Target, a peptidyl-prolyl cis-trans isomerase from Phycisphaerae: METAVAYPQAIIETDKGTITVELWDDVAPNHVKNMLDLGAKGFYDGLGFHRILDNFVIQGGCPNTKEGANGMPGTGGPGYNVNAEFNDKQHEEGVLSMARSADPNSAGSQFFICLSRGGCQHLDGEYTAFGKVIDGMDVVEAIAGVKKDGNGFPEGEMPRMTGGIKAVETA

Starting nanobody, numbered sequentially rather than by an antibody scheme: QVQLVESGGGLVQAGGSLRLSCAASGITFRSYDMAWYRQDPGKQRALVARIFVGGSTYYDDSVKGRFTISRDNAKNTVHLQMNSLKPEDTAVYYCNARFVFRSEAYWGQGTQVTVSS

Modelled complex:
């Protein structure tokens, strides 16, 4: 009898509903650990999706999106970098991948969720795909549907991870 | 070294057309949102049009239906087709590149567009 180890799962609890993701710790172990460690510390609690681009991505997880923060949204991270873990996973609808600067080894806390294959296929092999939405794609689409300015910044209430990111317990 | 080089500006009569071009070097072009901004004398630069990495576009209301932004990732160029030009479109136009996921940005030196009545 074969015993398979399932991918770890997490819940992203937002003001628009709950998103459940599986996390690909076989291809991106450090990115998966980073998200779960930050989630366990409450790092994502109340952080927003500050960059929302039609047919491309929703992006969030910057600490400067928290209410009362002093920095510009999009400029922040957890105070350290995570090295690239590029892999063969394709950036399909619902895939989680890691935001970074032009330096491939500059990921921190910001991540994005792909809204379409056509908009995201050029990211393959150049960004660390580390998971995918397994439930709550309608919540992702609700976040994507908010009104945005010319920079992709939400014009009304920024969608927020009001309950942060929490590992799904297996016991 | 990153360079953004604009061309295609000049003097044109009202109702005419111009095509601005911006050639980029020193960046992985396909990873940048590309934009055109304008600057009127004594004012801050204002966004005119943007074409995102994913292909969607944004236009300021004053230019919708008259201007078209496009990009060619194979040639590392972005263009602004400016039709039905008005004297109010007179400004220095700047090419802008912004990295898709973080705040890193670059600017060109600008190209003058002058629309005579």
């Amino acid at each position: 009898m074969e015993t398979a180890v399932a991918y770890p799962q997490a819940i992203i609890e937002t003001d628009k509903g709950t998103i459940t993701v599986e996390l690909w710790d076989d291809v991106a172990p450090n990115h998966v650990k980073n998200m779960l460690d930050l989630g366990a510390k409450g790092f994502y609690d109340g952080l927003g999706f500050h960059r929302i681009l039609d047919n491309f991505v929703i992006q969030g997880g910057c600490p400067n999106t928290k209410e009362g923060a002093n920095g510009m949204p999009g400029t922040g991270g957890p105070g350290y970098n995570v090295n690239a873990e590029f892999n063969d996973k394709q950036h399909e609808e619902g895939v989680l991948s890691m935001a970074r600067s032009a330096d491939p080894n500059s990921a921190g806390s910001q991540f994005f969720i792909c809204l379409s294959r056509g908009g995201c296929q050029h990211l393959d092999g150049e960004y660390t795909a580390f998971g995918k939405v397994i439930d709550g794609m309608d919540v992702v689409e609700a976040i994507a549907g908010v009104k945005k300015d010319g920079n992709g910044f939400p014009e009304g209430e920024m969608p927020r991870m009001t309950g942060g990111i929490k590992a799904v317990e297996t016991a | 070294q990153v360079q953004l080089v604009e061309s295609g500006g000049g003097l044109v009569q009202a109702g005419g057309s111009l095509r601005l071009s911006c050639a980029a070097s020193g960046i992985t072009f396909r990873s940048y949102d590309m934009a055109w901004y304008r600057q009127d004398p004594g004012k801050q630069r204002a966004l005119v049009a943007r074409i995102f990495v994913g292909g969607s576009t944004y236009y300021d209301d004053s230019v919708k239906g008259r201007f078209t932004i496009s990009r060619d990732n194979a040639k590392n160029t972005v263009h602004l087709q400016m039709n039905s030009l008005k004297p109010e479109d007179t400004a220095v136009y700047y090419c802008n590149a912004r990295f898709v996921f973080r705040s890193e940005a670059y600017w060109g030196q600008g190209t003058q567009v002058t629309v005579s009545s």

All structures and outcomes here are computed, so each verdict reflects a predicted interface and not a measured affinity.

## Design 1: V100E and S103P

Both swaps are in the binder's CDR3. V100 rests against target F56 and hydrogen-bonds through its backbone to target R51, while S103 only grazes the target loop at G74 and T75. The pair outperforms the start in silico and becomes the running best.

E100 keeps the backbone bond and adds a hydrogen bond to target H122, and P103 settles against G74 and T75, although binder V53 loses contact with target F56. The new bond or a stiffer, better-seated CDR3 could explain the gain.

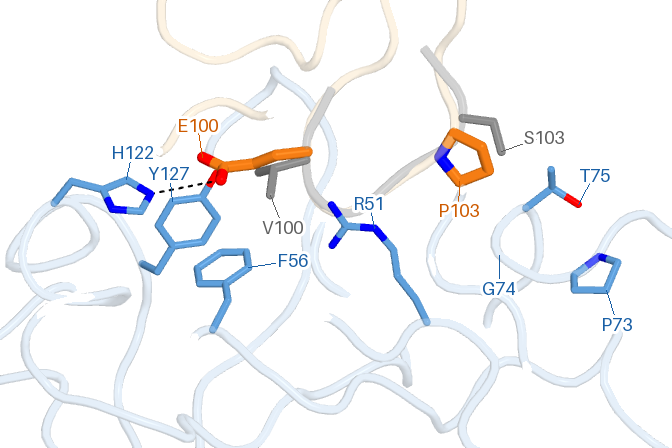
V100E and S103P near target R51, F56, G74, T75 and H122, with old side chains gray, new ones orange and target residues blue. Here and below, any dashes link polar atoms that lie close in one sampled model; some don't hold up in repeat predictions, and the text doesn't count them.

## Design 2: T28S

T28, in CDR1, has no consistent contact with the target. With serine there, the design is predicted to bind much more tightly, and the swap joins V100E and S103P in the running best.

S28 makes no lasting contact either, so the contacts do not explain the gain.

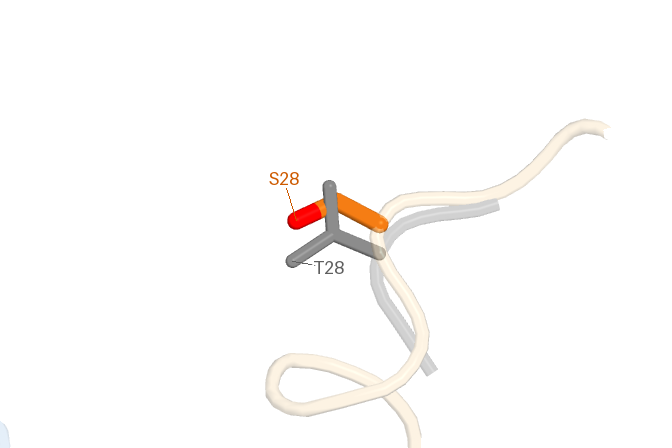
T28S, with no target residue close enough to draw.

## Design 3: E100P

In the running best, binder E100 lies against target F56 and H122 and hydrogen-bonds to the histidine. Proline here is disfavored by the calculation.

P100 merely brushes target R51, R100 and Y127, and binder R98 loses its hydrogen bond to target N151. Proline has no polar side chain for H122 and constrains the backbone, which may displace neighboring residues.

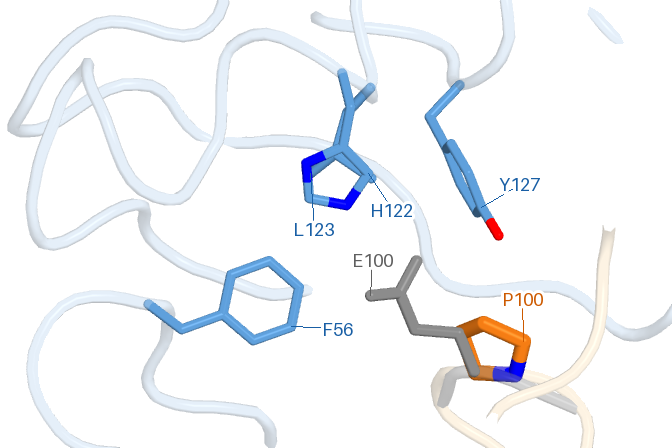
E100P with target F56, H122, L123 and Y127.

## Design 4: F99N and E100V

Binder F99 covers the target's R100, S101, A102 and Y127, and E100 bonds to target H122. Swapping both is predicted to weaken binding greatly.

N99 hardly reaches the target loop, and V100 returns to its original contacts, without the H122 bond. Binder R30 and S31 pick up target H122 and Y127 respectively, while binder L47 leaves target G150. Losing either the aromatic surface or the bond could be responsible.

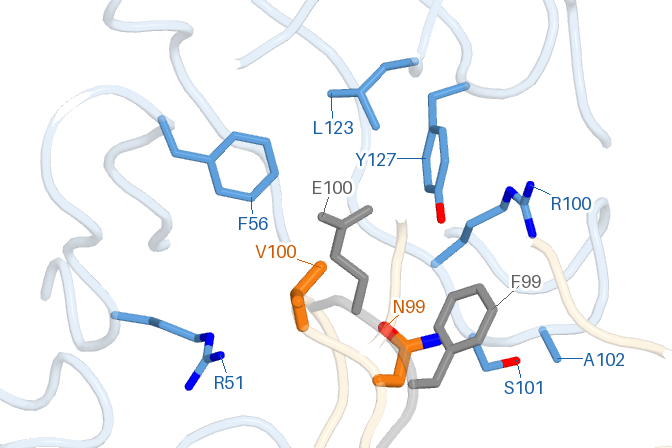
F99N and E100V with target R51, F56, R100, S101, A102 and Y127.

## Design 5: R50T and F101Y

R50, in CDR2, hydrogen-bonds to target N151. Binder F101 fills a pocket formed by the target's F56, V57, Q59, A99, F112, L123 and Y127, with its backbone bonded to Q59. This design underperforms the running best by a wide margin in silico.

The complex cannot be modelled reliably, so new contacts are unknown. Tyrosine's hydroxyl may crowd the largely nonpolar pocket, and threonine may be too short for N151, but the effects cannot be separated.

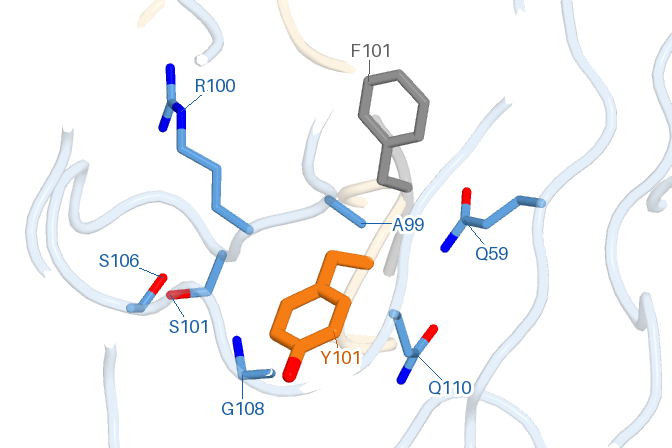
F101Y with target Q59, A99, R100, S101 and Q110.

## Design 6: D33T and Y58N

D33, in CDR1, forms a salt bridge with target R51, and Y58, in CDR2, leans on target G150. The double swap is predicted to bind far worse.

T33 has no stable partner and N58 only skims G150, though binder R50 gains a hydrogen bond to that glycine's backbone. The missing charge pair is a plausible cause, as is the missing ring.

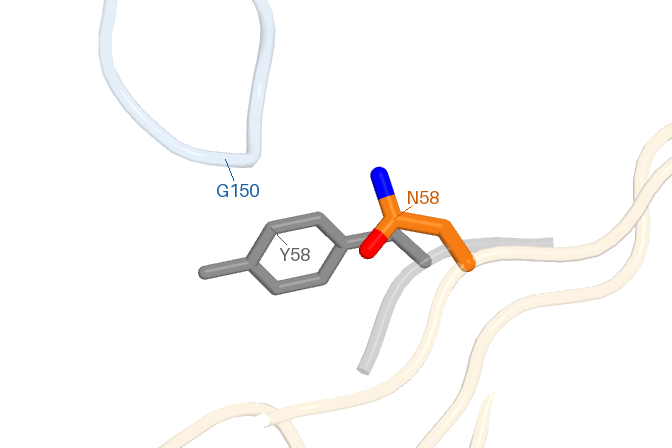
Y58N beside target G150.

## Design 7: S31D

Binder S31, in CDR1, does not regularly touch the target. With aspartate there, the design is predicted to bind more weakly.

D31 sits close to target E126, and the two negative charges probably repel. A position without contacts can still feel the target's charge.

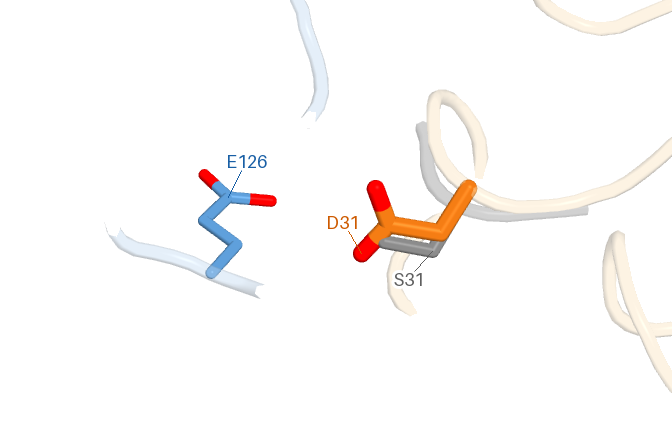
S31D beside target E126.

## Design 8: F101R

This swap changes only the binder's pocket phenylalanine, which is surrounded by target residues including F56, F112 and L123. The calculation strongly disfavors it.

No trustworthy binding arrangement emerges. Burying a charged side chain among nonpolar ones is costly, and the result suggests that the interface depends heavily on this ring.

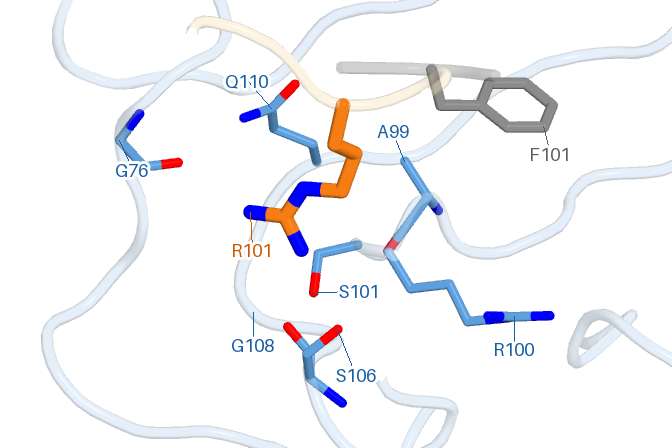
F101R, laid onto the earlier design's pose, with target A99, R100, S101 and Q110.

## Design 9: F99L and R102N

Binder F99 and R102 both contact target R100 and S101, and F99 also reaches target A102 and Y127. Predicted binding is much weaker with these swaps.

L99 keeps only S101 and A102, and N102 only S101. Neither smaller side chain reaches target R100, so thinner coverage of this loop is the likely cost.

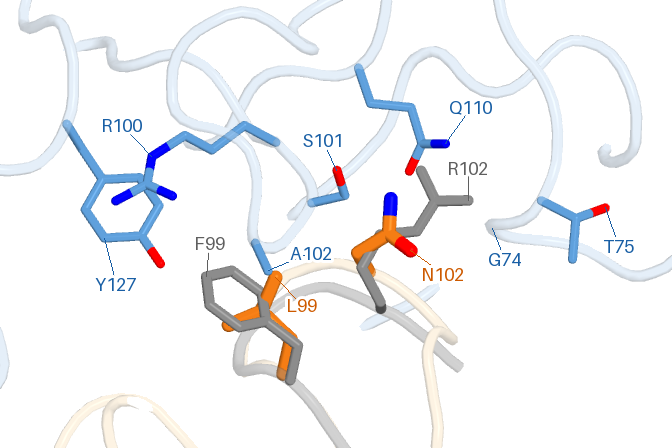
F99L and R102N with target R100, S101, A102 and Y127.

## Design 10: D33N and R98Y

Binder D33 pairs with target R51. R98, in CDR3, lies near that same positive charge while touching and hydrogen-bonding to target N151. In silico, the design underperforms badly.

Y98 removes the like-charge pairing and hydrogen-bonds to R51, but gives up N151, and neutral N33 scarcely meets R51. Binder E100 also loses packing with target H122, as does binder P103 with target M72. Relieving the repulsion apparently cannot offset these losses.

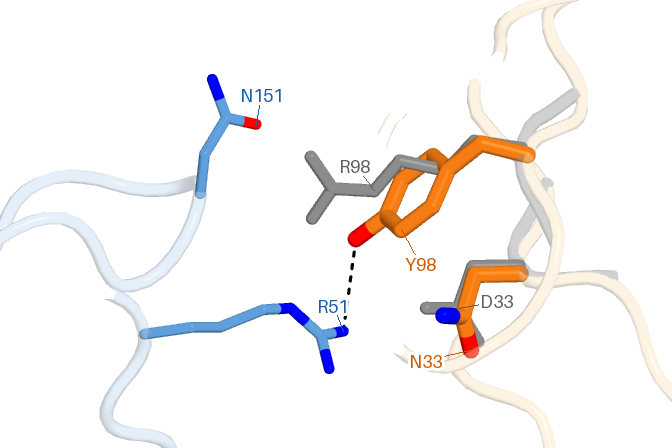
D33N and R98Y with target R51 and N151.

## Design 11: F52S and F101N

F52, in CDR2, rests on target L53, and binder F101 occupies the pocket. Exchanging both rings for small polar side chains is predicted to make binding far worse.

The model finds no dependable placement for the binder. Asparagine probably leaves the pocket underfilled, though the serine may contribute too.

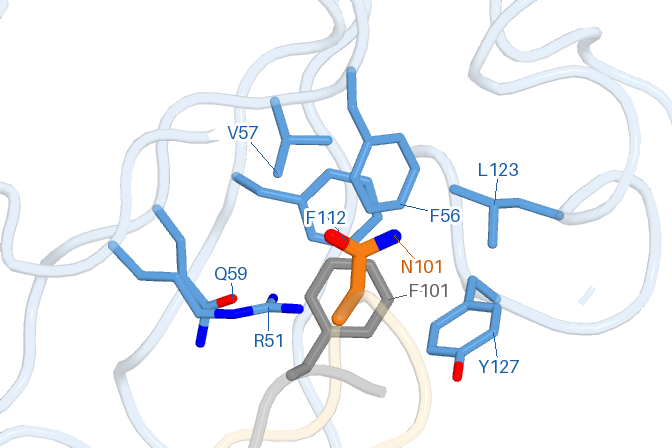
F101N with target F56, V57, Q59, F112, L123 and Y127.

## Design 12: F99L

Here leucine alone replaces binder F99, which spans target R100, S101, A102 and Y127. The design is predicted to bind worse.

L99 again misses R100 and Y127, and binder R98 loses its bond to target N151. A nonpolar side chain seems insufficient without the ring's reach. The larger drop in design 9 suggests that R102N carries its own cost there.

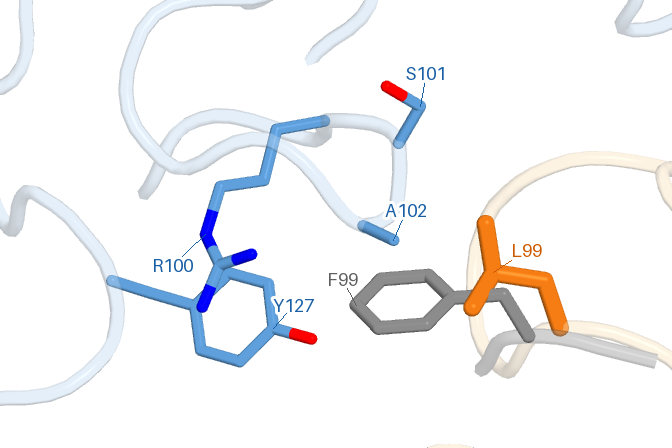
F99L with target R100, S101, A102 and Y127.

## Design 13: F99Y and P103L

Binder F99 lies along the target's R100–A102 loop and Y127, while binder P103 nestles against target M72, G74 and T75. The pair is heavily disfavored by the calculation.

Y99 hydrogen-bonds to target R100, Y127 and the S101 backbone, and L103 keeps M72 and T75 but loses G74. Binder E100 gains a bond to Y127 and loses packing with target H122. The added bonds may not repay the burial of polar groups, or CDR3 may lose its shape without proline.

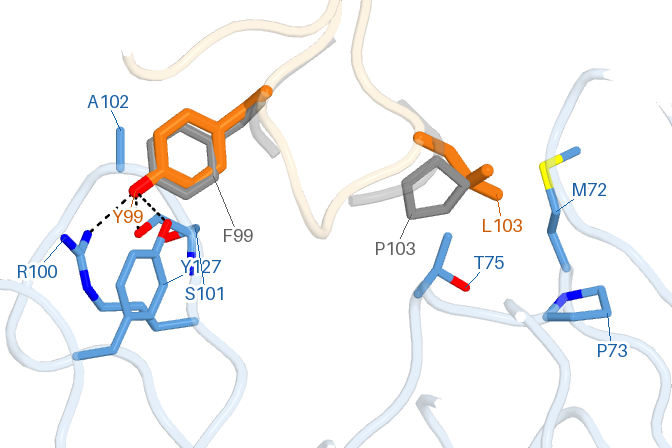
F99Y and P103L with target M72, T75, R100, S101 and Y127.

## Design 14: E104I

E104, in CDR3, touches target T75. Isoleucine here is predicted to weaken binding sharply.

I104 makes no persistent contact, and binder E100 loses packing with target F56 and H122, although binder R50 gains a bond to the target's G150 backbone. The glutamate may help position CDR3, which would make it matter beyond its own contact.

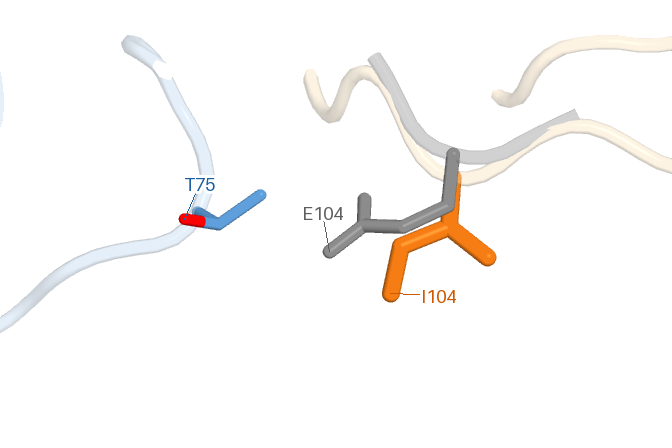
E104I beside target T75.

## Design 15: P103S

This swap restores the starting serine where binder P103 meets target M72, G74 and T75. The design is predicted to bind much more weakly.

S103 only brushes target P73, G74 and T75. Binder E100 loses packing with target F56 and H122, while new bonds link it to target Y127 and binder R50 to the target's G150 backbone. This single reversal shows that the calculation relies on proline in this design, probably for both fit and loop rigidity.

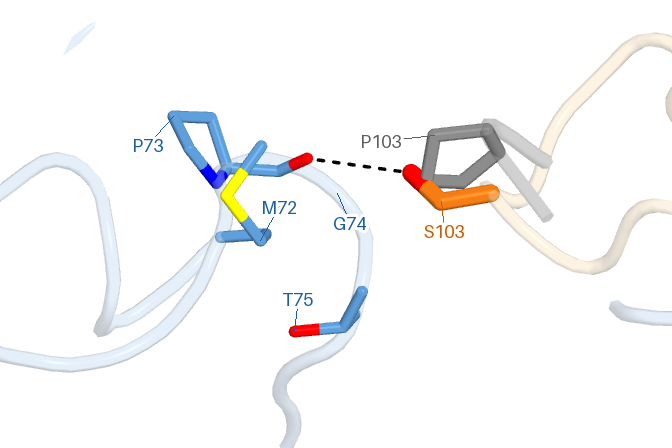
P103S with target M72, P73, G74 and T75.

## Design 16: R50K and E104R

Binder R50 bonds to target N151, and binder E104 contacts target T75. The combination greatly underperforms the running best in silico.

Its position on the target is too uncertain to assign contacts. Lysine keeps the charge but not arginine's bonding geometry, and arginine at 104 reverses a charge. Either could be responsible.

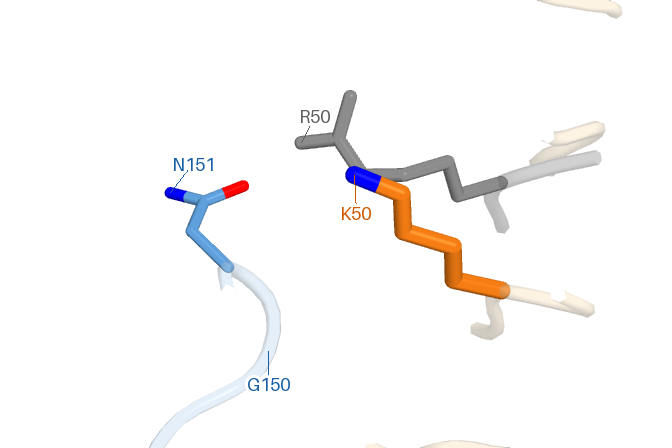
R50K with target G150 and N151.

## Design 17: R102T

Binder R102 stretches along target R100 and S101. The calculation disfavors threonine in its place.

T102 retains only S101. Binder E100 loses packing with target H122, and binder R50 gains a bond to the target's G150 backbone. As with asparagine, the shorter side chain misses target R100, suggesting that length matters.

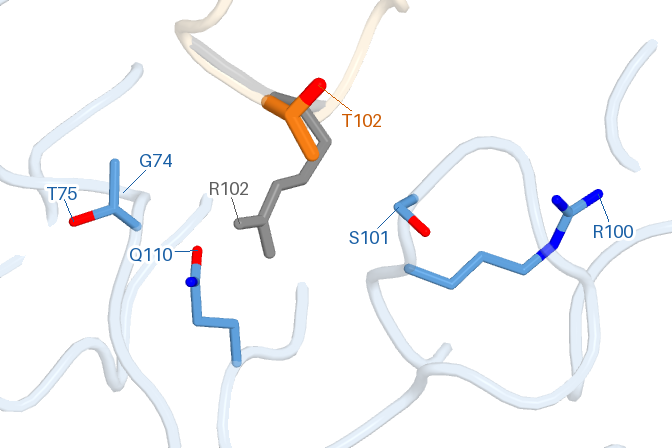
R102T with target G74, T75, R100 and S101.

## The best design

Design 2, carrying T28S, V100E and S103P, is the best overall. It is predicted to bind far better than the start, with a confidently modelled interface.

Its sequence is: QVQLVESGGGLVQAGGSLRLSCAASGISFRSYDMAWYRQDPGKQRALVARIFVGGSTYYDDSVKGRFTISRDNAKNTVHLQMNSLKPEDTAVYYCNARFEFRPEAYWGQGTQVTVSS

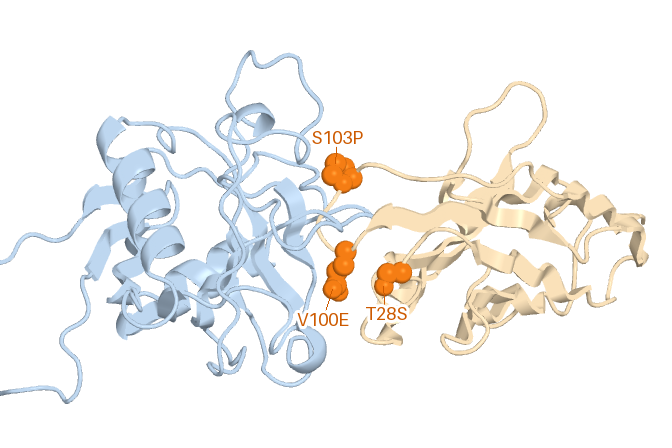
The final complex, with the target pale blue, the binder pale orange and side chains that differ from the start as orange spheres.

## What the predictions favor

The predictions favor an interface carried by CDR3, with phenylalanine at binder position 101 in the pocket around target F56, F112 and L123. They prefer another phenylalanine at 99 and a long arginine at 102 along the target's R100–A102 loop, proline at 103 against target M72, G74 and T75, and glutamate at 104 beside T75. Glutamate at 100 supplies a bond to target H122, though its advantage over valine is never isolated. Serine at 28 is strongly favored for reasons the contacts do not reveal.

The supporting contacts are binder D33 with target R51, binder R50 and R98 with target N151, and binder F52 and Y58 with target L53 and G150 respectively. These binder residues change only in paired swaps, all disfavored, so their individual importance is uncertain.

The calculations argue against charged or polar side chains in the pocket, smaller residues at 99 or 102, proline at 100, isoleucine at 104 and negative charge near target E126. They also give little reason to trade close packing for extra hydrogen bonds.